The target is a NodB homology domain-containing protein from a Lachnospiraceae bacterium, possibly just one domain of it. Its binding site combines a beta strand near the N-terminus, the helix that follows, and nearby loops.

Target sequence: MKIAFFVVGKTDDESKEAYRRIVEEGHTLGMHSYSHDYDQIYRSVDDFDKDFTKLWDLLYDIIGYRPRIYRFPGGSANQVNPDGMEKFIRYLNDKSVVYFDWNVVNKDVPPIQQIEADSIE

Starting design, an 80-residue minibinder: QGLTIQVEDEDGRIEIAIPDDDDGGFIEATPDRLDPNWVDNFFKSILNVKALFSKEDLKKIKKEMKKLKKFAKELEEENQ

Predicted complex (target, then binder):
Amino acid sequence: MKIAFFVVGKTDDESKEAYRRIVEEGHTLGMHSYSHDYDQIYRSVDDFDKDFTKLWDLLYDIIGYRPRIYRFPGGSANQVNPDGMEKFIRYLNDKSVVYFDWNVVNKDVPPIQQIEADSIE
Amino acid sequence: QGLTIQVEDEDGRIEIAIPDDDDGGFIEATPDRLDPNWVDNFFKSILNVKALFSKEDLKKIKKEMKKLKKFAKELEEENQ
């Protein structure tokens, strides 16, 4: 079974073991910011860089390689920074990190089951 | 802010997403076939890394896995 886990930064021993287990079991390890602090990480590219690098280095130290996928806290279309998200998307592109969004809900034959999350887009 | 499970269709890829409300991270899985055994194994895989989730989020995840398993059973009965 293959799962994608987009993780935040945690430094306790149990969390570090969890990161290792994701990789050992053949899952994909991705990133979801270190702090998940919308108001801080989107203030500037410098603030985003500090948060991103903190997580990137943490995970590298644990699993031996740098993850290449990212999901933005609040999605790539959030309005936290009034200048928009393009500068942060460019930042990830410059580091060859691919970002993913919550995709458009596709219908299926049984009723679409969606429990709305206010914070994810 | 909450747990979101998106089920796309019986014939396609199923995307299951657990949004980060309280620093729990974000989980995505796309099964080749959604069946009750897959759901049980998916939940077990989450429990193997439960340190990454709050207790509140684990309770929500457990509830959603029960719903997803019921849905998976219904898909098996439809035989599409």

At the start, the binder's third strand paired with the target strand through backbone hydrogen bonds to A4 and F6. Its first helix lay against that strand and the target helix, while its first two strands touched target W102. All structures and binding effects here were computed rather than measured, so they may not hold in an experiment.

## Design 1: A17E

Binder A17, in the second strand, rested against target W102. With glutamate there, the design was predicted to bind better. E17 kept the contact and added a hydrogen bond to W102, a plausible source of the gain, since a carboxylate can accept a bond from the indole NH. The pose also shifted, bringing binder D23 into a salt bridge with target K10 and binder F53 onto target F5. This became the parent sequence.

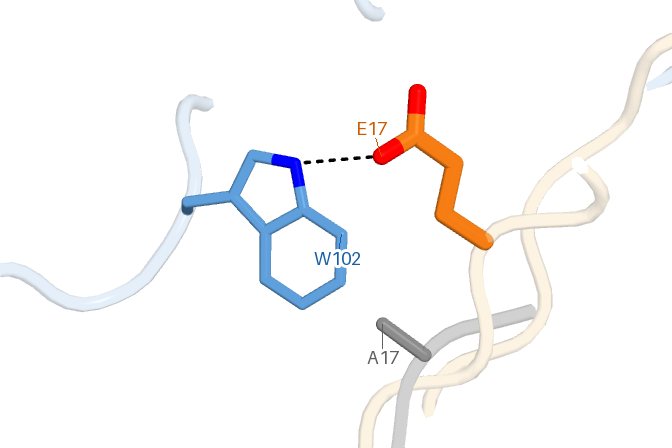
A17E beside target W102, with the old binder overlaid on the new pose, the old side chain gray, the new one orange and the target blue. These views use one predicted model apiece and draw its polar contacts as dashes; the text goes by what most predictions agree on, which may be fewer bonds.

## Design 2: I5L

Binder I5 sat in a loop and made no consistent contact with the target. Swapping it for leucine was predicted to be harmless. L5 did not engage the target either, which probably explains the lack of change, and the parent sequence kept I5.

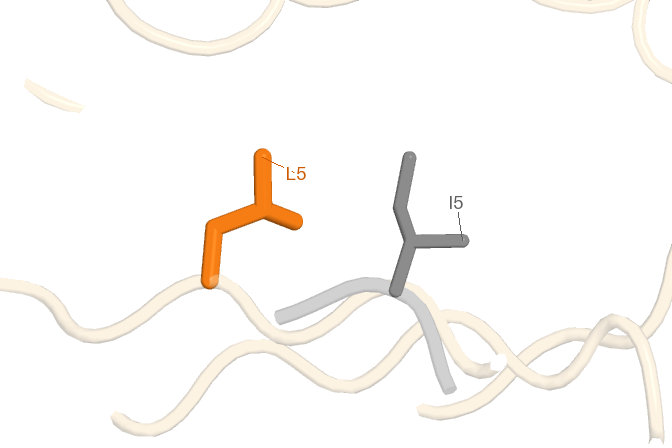
I5L, with no target residue near enough to draw.

## Design 3: F26W and L52P

Binder F26, in the third strand, bonded to the backbone of target F6 and lay against F6, R71 and W102. Binder L52, in the first helix, contacted target S15, A18 and Y19. The double mutant was predicted to bind far worse and was dropped. No reliable pose emerged. Tryptophan may have been too bulky, or proline may have distorted the helix, but the two effects could not be separated.

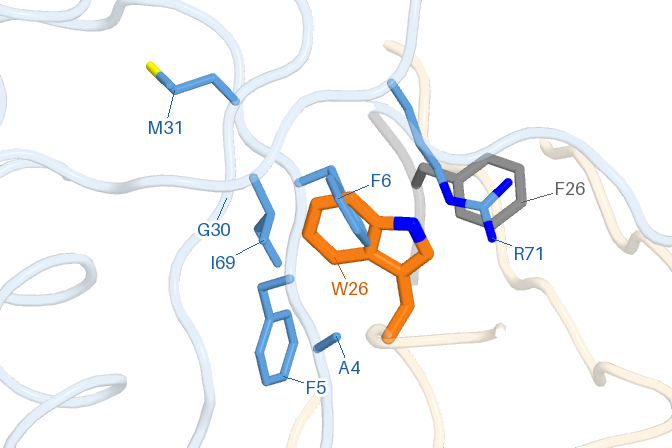
F26W overlaid on the earlier pose, near target A4, F5, F6 and R71.

## Design 4: A51G

This mutation removed the methyl group of binder A51, a helix residue touching target E14. It was predicted to be very harmful, and A51 stayed. The binder could no longer be placed with confidence. Beyond losing a small contact, glycine's flexibility may have weakened the helix right beside binder L52.

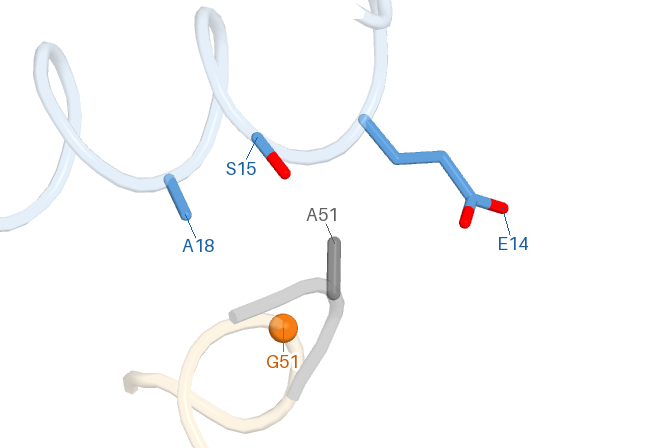
A51G with target E14, S15 and A18.

## Design 5: F26H and I27Y

Two neighbors in the pairing strand changed together: binder F26, which contacted target F6, R71 and W102, and binder I27, which lay on target F5. Predicted binding was far worse, and neither mutation was kept. With no dependable pose to inspect, one can only infer that a more polar ring at 26, a larger side chain at 27, or both, suited this largely hydrophobic patch poorly.

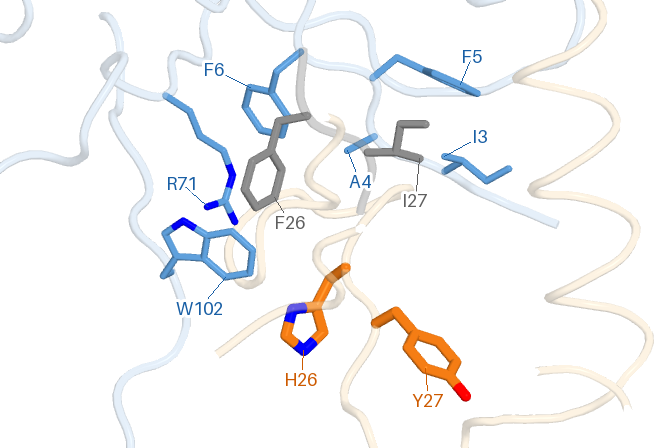
F26H and I27Y overlaid on the earlier pose, near target F5, F6, R71 and W102.

## Design 6: E28A

Binder E28 did two jobs in the third strand, bonding to the backbone of target A4 and forming a salt bridge with target R71. The alanine variant was predicted to bind much worse and was discarded. Its position on the target was uncertain. Alanine can still make backbone bonds, so the missing carboxylate is the likelier cause.

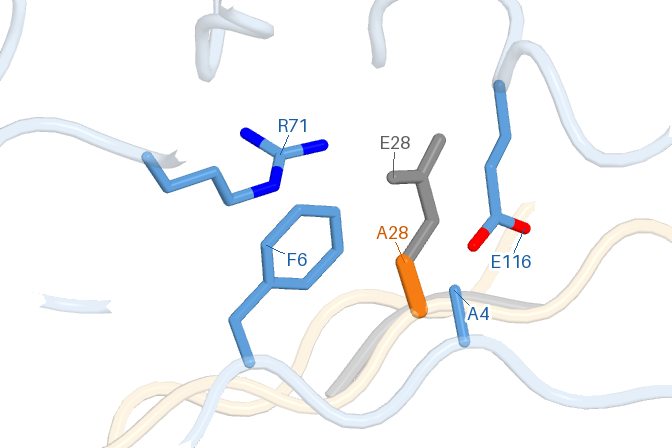
E28A with target A4, F6, R71 and E116.

## Design 7: N48W

In the parent sequence, binder N48 lay against target R21 and hydrogen-bonded to it from the first helix. Tryptophan here was predicted to be very harmful and was not retained. No convincing complex formed in the model, perhaps because the large ring fitted badly beside the charged target residues R21 and E25.

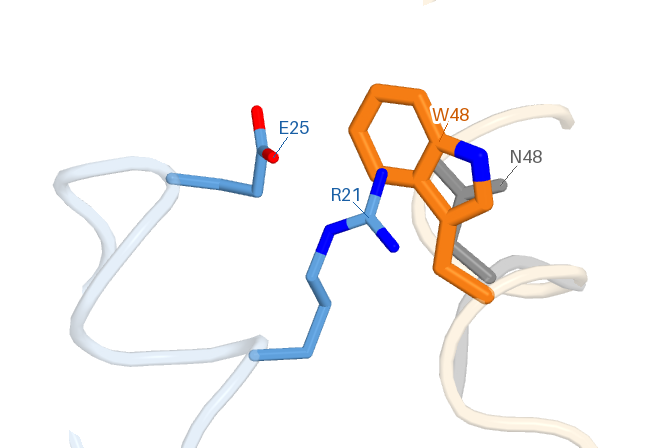
N48W with target R21 and E25.

## Design 8: E28D

This mutation shortened binder E28, the partner of target A4 and R71, by one methylene while keeping its charge. The design was predicted to bind worse, so glutamate remained. Both the backbone bond and the salt bridge survived, but the binder moved and its F53 left target F5. The shorter reach may have forced a less favorable fit, and aspartate is also a poorer strand former.

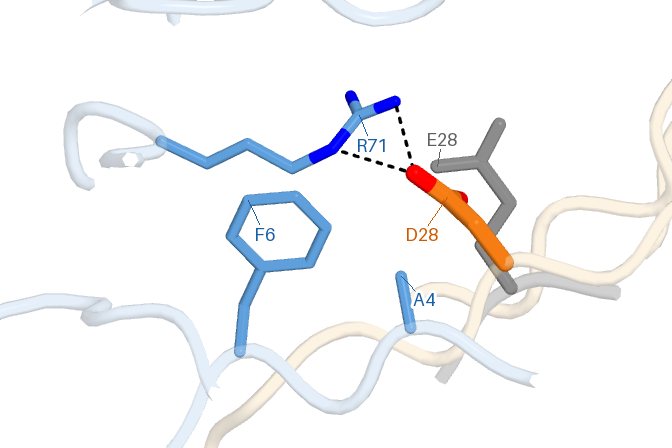
E28D with target A4, F6 and R71.

## Design 9: E8R and N48R

Binder E8, in the first strand, only grazed target N103, whereas binder N48 hydrogen-bonded to target R21. Putting arginine at both positions was predicted to be helpful, and this became the parent sequence.

Binder R8 just brushed target I112. Binder R48 lay against target R21 and E25, with a backbone hydrogen bond to the former and a salt bridge to the latter. That bridge may have outweighed the repulsion from target R21, although neither mutation was tested alone. Elsewhere, binder E28 settled against target A4 and F6, while binder E17 lost its hydrogen bond to target W102.

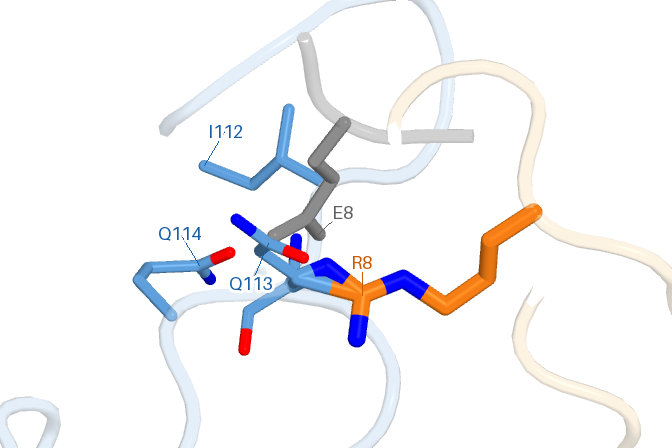
E8R near target I112, Q113 and Q114, with the old binder overlaid on the new pose.

## Design 10: G25M

Binder G25, in the third strand, made only glancing contact with target F6, V8 and H32. With methionine, the design was predicted to bind about as well as before. The longer side chain merely skimmed target F5, F6, V7 and H32, apparently finding no pocket to fill. The parent sequence was unchanged.

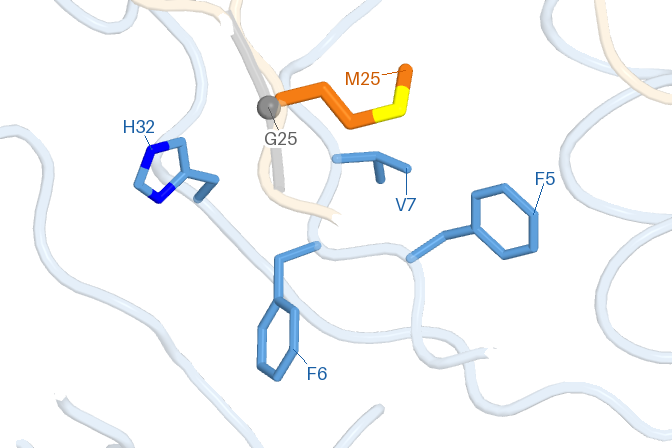
G25M with target F5, F6, V7 and H32.

## Design 11: F26I and D35T

Binder F26 contacted target F6, R71 and W102, while binder D35 sat in a loop with no lasting target contact. The pair of mutations was predicted to improve binding, and both were carried forward.

In a shifted pose, binder I26 kept the backbone bond to target F6 and nestled against F6, H32 and R71, no longer reaching W102. Binder T35 stayed off the interface. Isoleucine is compact, hydrophobic and well suited to strands, which makes F26I the more obvious explanation, though D35T may have contributed through the fold.

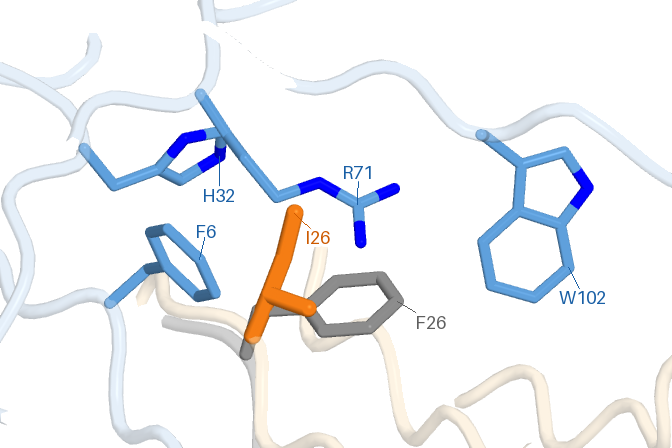
F26I with target F6, H32, R71 and W102.

## Design 12: I5E and S45T

Binder I5 had no regular target partner, and binder S45, in the first helix, lightly touched target M1, I3, F5 and H27. Together the mutations were predicted to be harmful and were dropped. T45 made firmer contact with target I3 and H27, and E5 remained unengaged, but the pose moved and binder Q6 lost its hydrogen bond and packing with target W102. The extra methyl may have nudged the binder aside, or the charge at position 5 may have disturbed its fold.

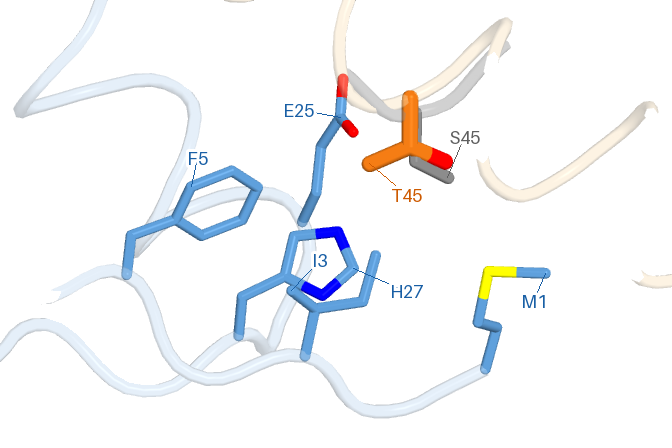
S45T with target M1, I3, F5, E25 and H27.

## Design 13: F42I and L68Y

Binder F42 lay against target M1 and I3 from the first helix, while binder L68, in the second, had no stable target contact. This design was predicted to bind far worse and was set aside. I42 still reached the same two residues and Y68 reached none. As the pose shifted, binder Q6 lost its hydrogen bond to target W102 and binder N41 met target M1. These contacts do not explain so large a drop; either mutation might have upset the binder's own packing.

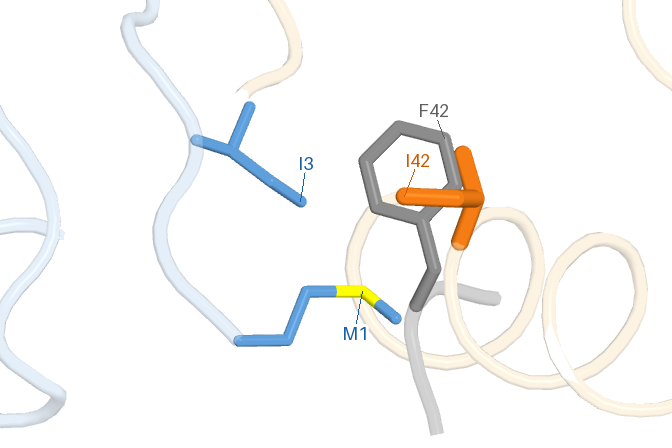
F42I with target M1 and I3.

## Design 14: D9V

Binder D9, in the first strand, scarcely reached target V109. Valine was predicted to be helpful and entered the parent sequence.

V9 itself only brushed target W102, but the binder rearranged around that tryptophan. Binder E10 and R13 now lay against it, and R13 hydrogen-bonded to its backbone, while binder Q6 let go. The benefit was probably indirect: valine favors strands much more than aspartate does, and may have helped position its neighbors.

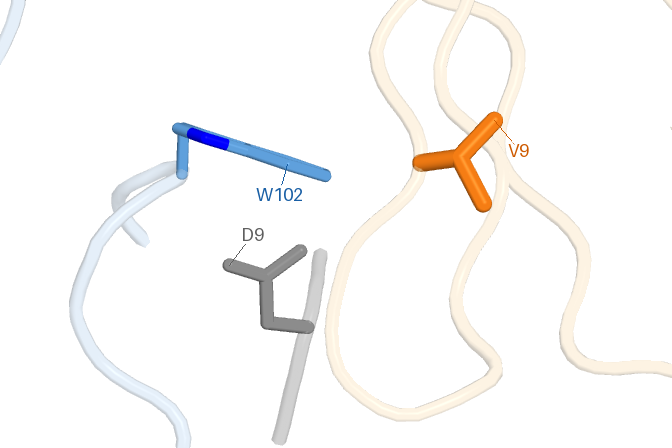
D9V beside target W102, with the old binder overlaid on the new pose.

## Design 15: E15I and P19H

Binder E15, in the second strand, formed a salt bridge with target R71 and touched target W102. Binder P19, in a loop, grazed target H36. The double mutant was predicted to bind worse and was not kept. I15 had no consistent contact, while H19 reached target W102. In the altered pose, binder E17 took over the bridge to R71, but binder R8 and E10 left W102 and binder R13 lost its hydrogen bond there. This suggests E15 helped hold that cluster in place, although P19H could share the blame.

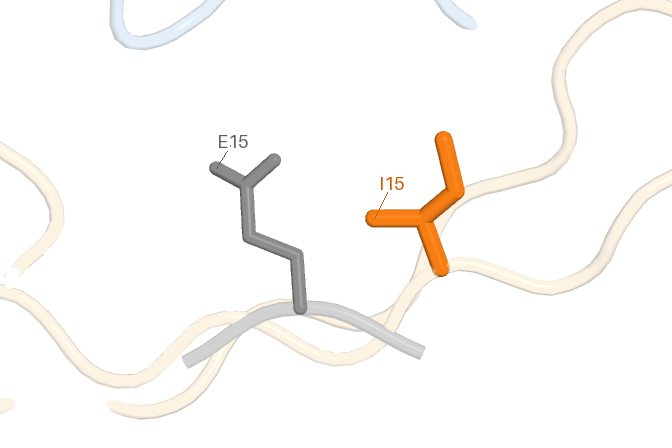
E15I with the old binder overlaid on the new pose and no target residue near enough to draw.

## Design 16: E15N and D23W

Here binder E15, the partner of target R71 and W102, became a neutral amide, and binder D23, a loop residue skimming target V8 and K10, became tryptophan. The combination was predicted to be harmful, so the parent sequence stood. N15 still touched W102 but lost the salt bridge, and W23 hardly met V8. Binder E17 again paired with R71, while binder E10 and R13 came away from W102. The repeated pattern points to the charge at position 15, though neither design isolated it.

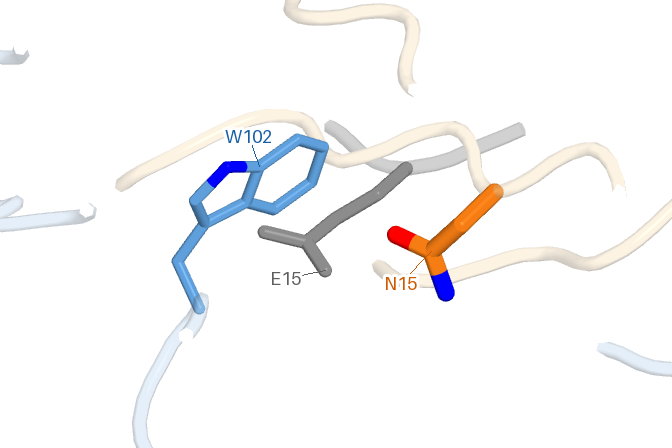
E15N beside target W102, with the old binder overlaid on the new pose.

## Design 17: D21N and G25F

Both binder residues were marginal contacts, with D21 in a loop near target S35 and H36, and G25 near target F6 and H32. Binding was predicted to be worse, and both mutations were discarded. F25 gained a contact with target V7, but N21 had no steady partner and binder V49 lost contact with target I22. The ring may have crowded the strand pairing, or the loop may have depended on its aspartate.

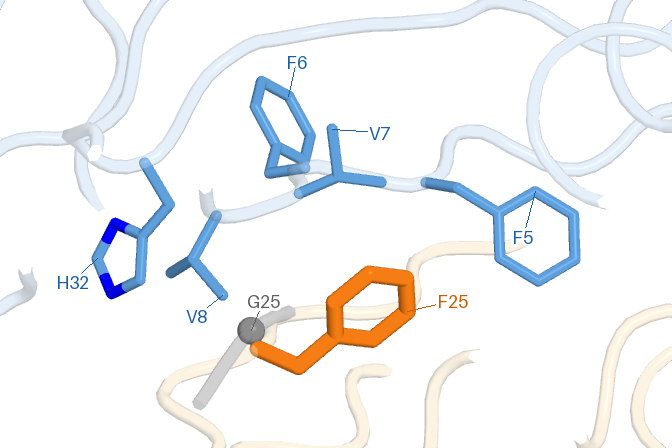
G25F with target F5, F6, V7, V8 and H32.

## Design 18: E56K

Binder E56 sat in the second helix without a regular target contact. Reversing its charge was predicted to be harmless, probably because K56 also stayed clear of the target. A salt bridge appeared between binder D23 and target K10 without evident benefit, and the parent sequence kept E56.

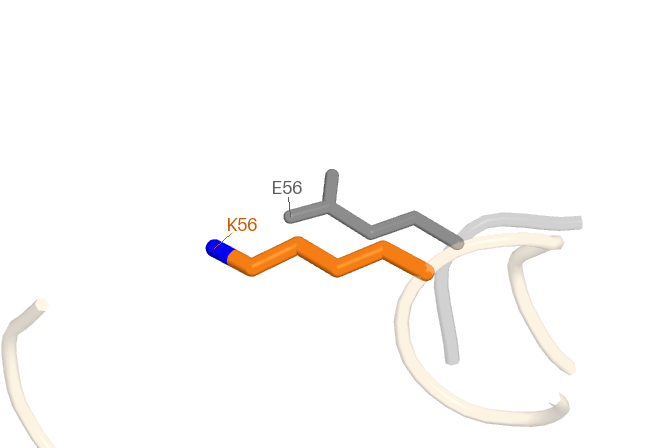
E56K, with no target residue near enough to draw.

## Design 19: A51L

Leucine replaced binder A51, the small helix residue against target E14. The design was predicted to bind worse, and alanine was retained. L51 still touched E14, but the pose shifted, separating binder V49 from target A18 and binder L52 from target S15. The added bulk probably pried the helices apart. New contacts from binder D20 to target H36 and binder D23 to target K10 apparently did not compensate.

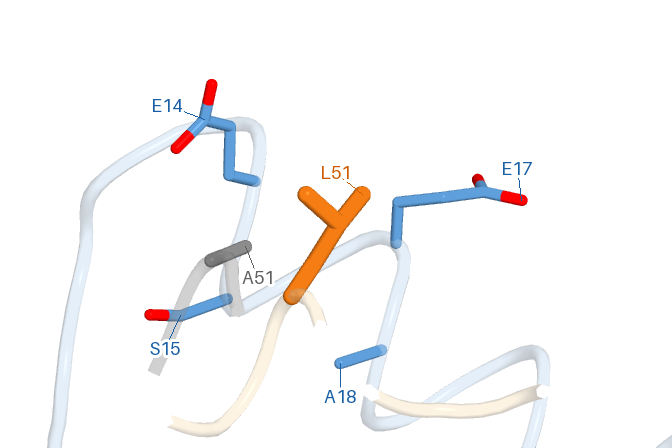
A51L with target E14, S15, E17 and A18.

## The best design

Design 14 was the best overall, carrying E8R, D9V, A17E, F26I, D35T and N48R. It was predicted to bind far better than the starting design, and its interface was modelled with confidence.

Final sequence: QGLTIQVRVEDGRIEIEIPDDDDGGIIEATPDRLTPNWVDNFFKSILRVKALFSKEDLKKIKKEMKKLKKFAKELEEENQ

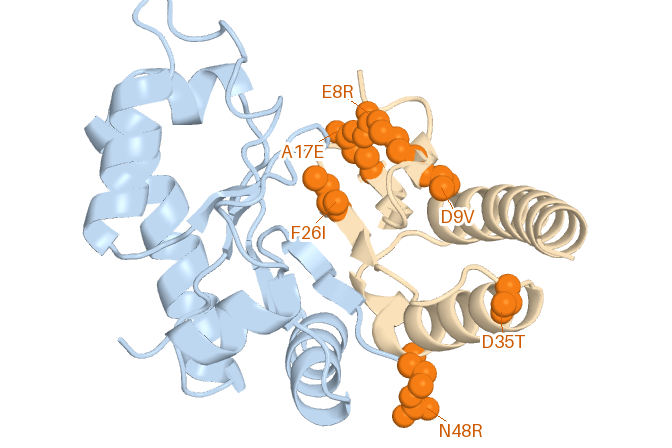
The final complex, with the target pale blue, the binder pale orange and the side chains that differ from the start as orange spheres.

## What this target wants

The predictions favored a binder strand that pairs with target A4 and F6 through positions 28 and 26. The best design had isoleucine at both 26 and 27, against target F6 and F5 respectively. Position 28 called for glutamate to meet target R71, with aspartate predicted to be harmful and alanine much more so.

Along the binder's first helix, the favored arrangement put aromatic W38 and F42 at the target's N-terminus, and aliphatic V49 and L52 against the target helix. Alanine at 51 did better than either glycine or leucine. Arginine at 48, introduced alongside E8R, supplied a salt bridge to target E25.

Around target W102, the predictions favored the long, charged binder residues R8, E10, R13 and E15, with E15 also bridging to target R71 and a strand-forming valine at 9. Binder E17 was predicted to help early on but was not a steady contact in the final complex.

The predictions argued against removing the acid at binder position 28 or putting tryptophan at 48. Paired mutations also cast suspicion on losing E15 or F42, on phenylalanine at 25, tryptophan or histidine at 26, tyrosine at 27 and proline at 52. A new local contact often came with a loss elsewhere, so each mutation is best judged across the whole interface.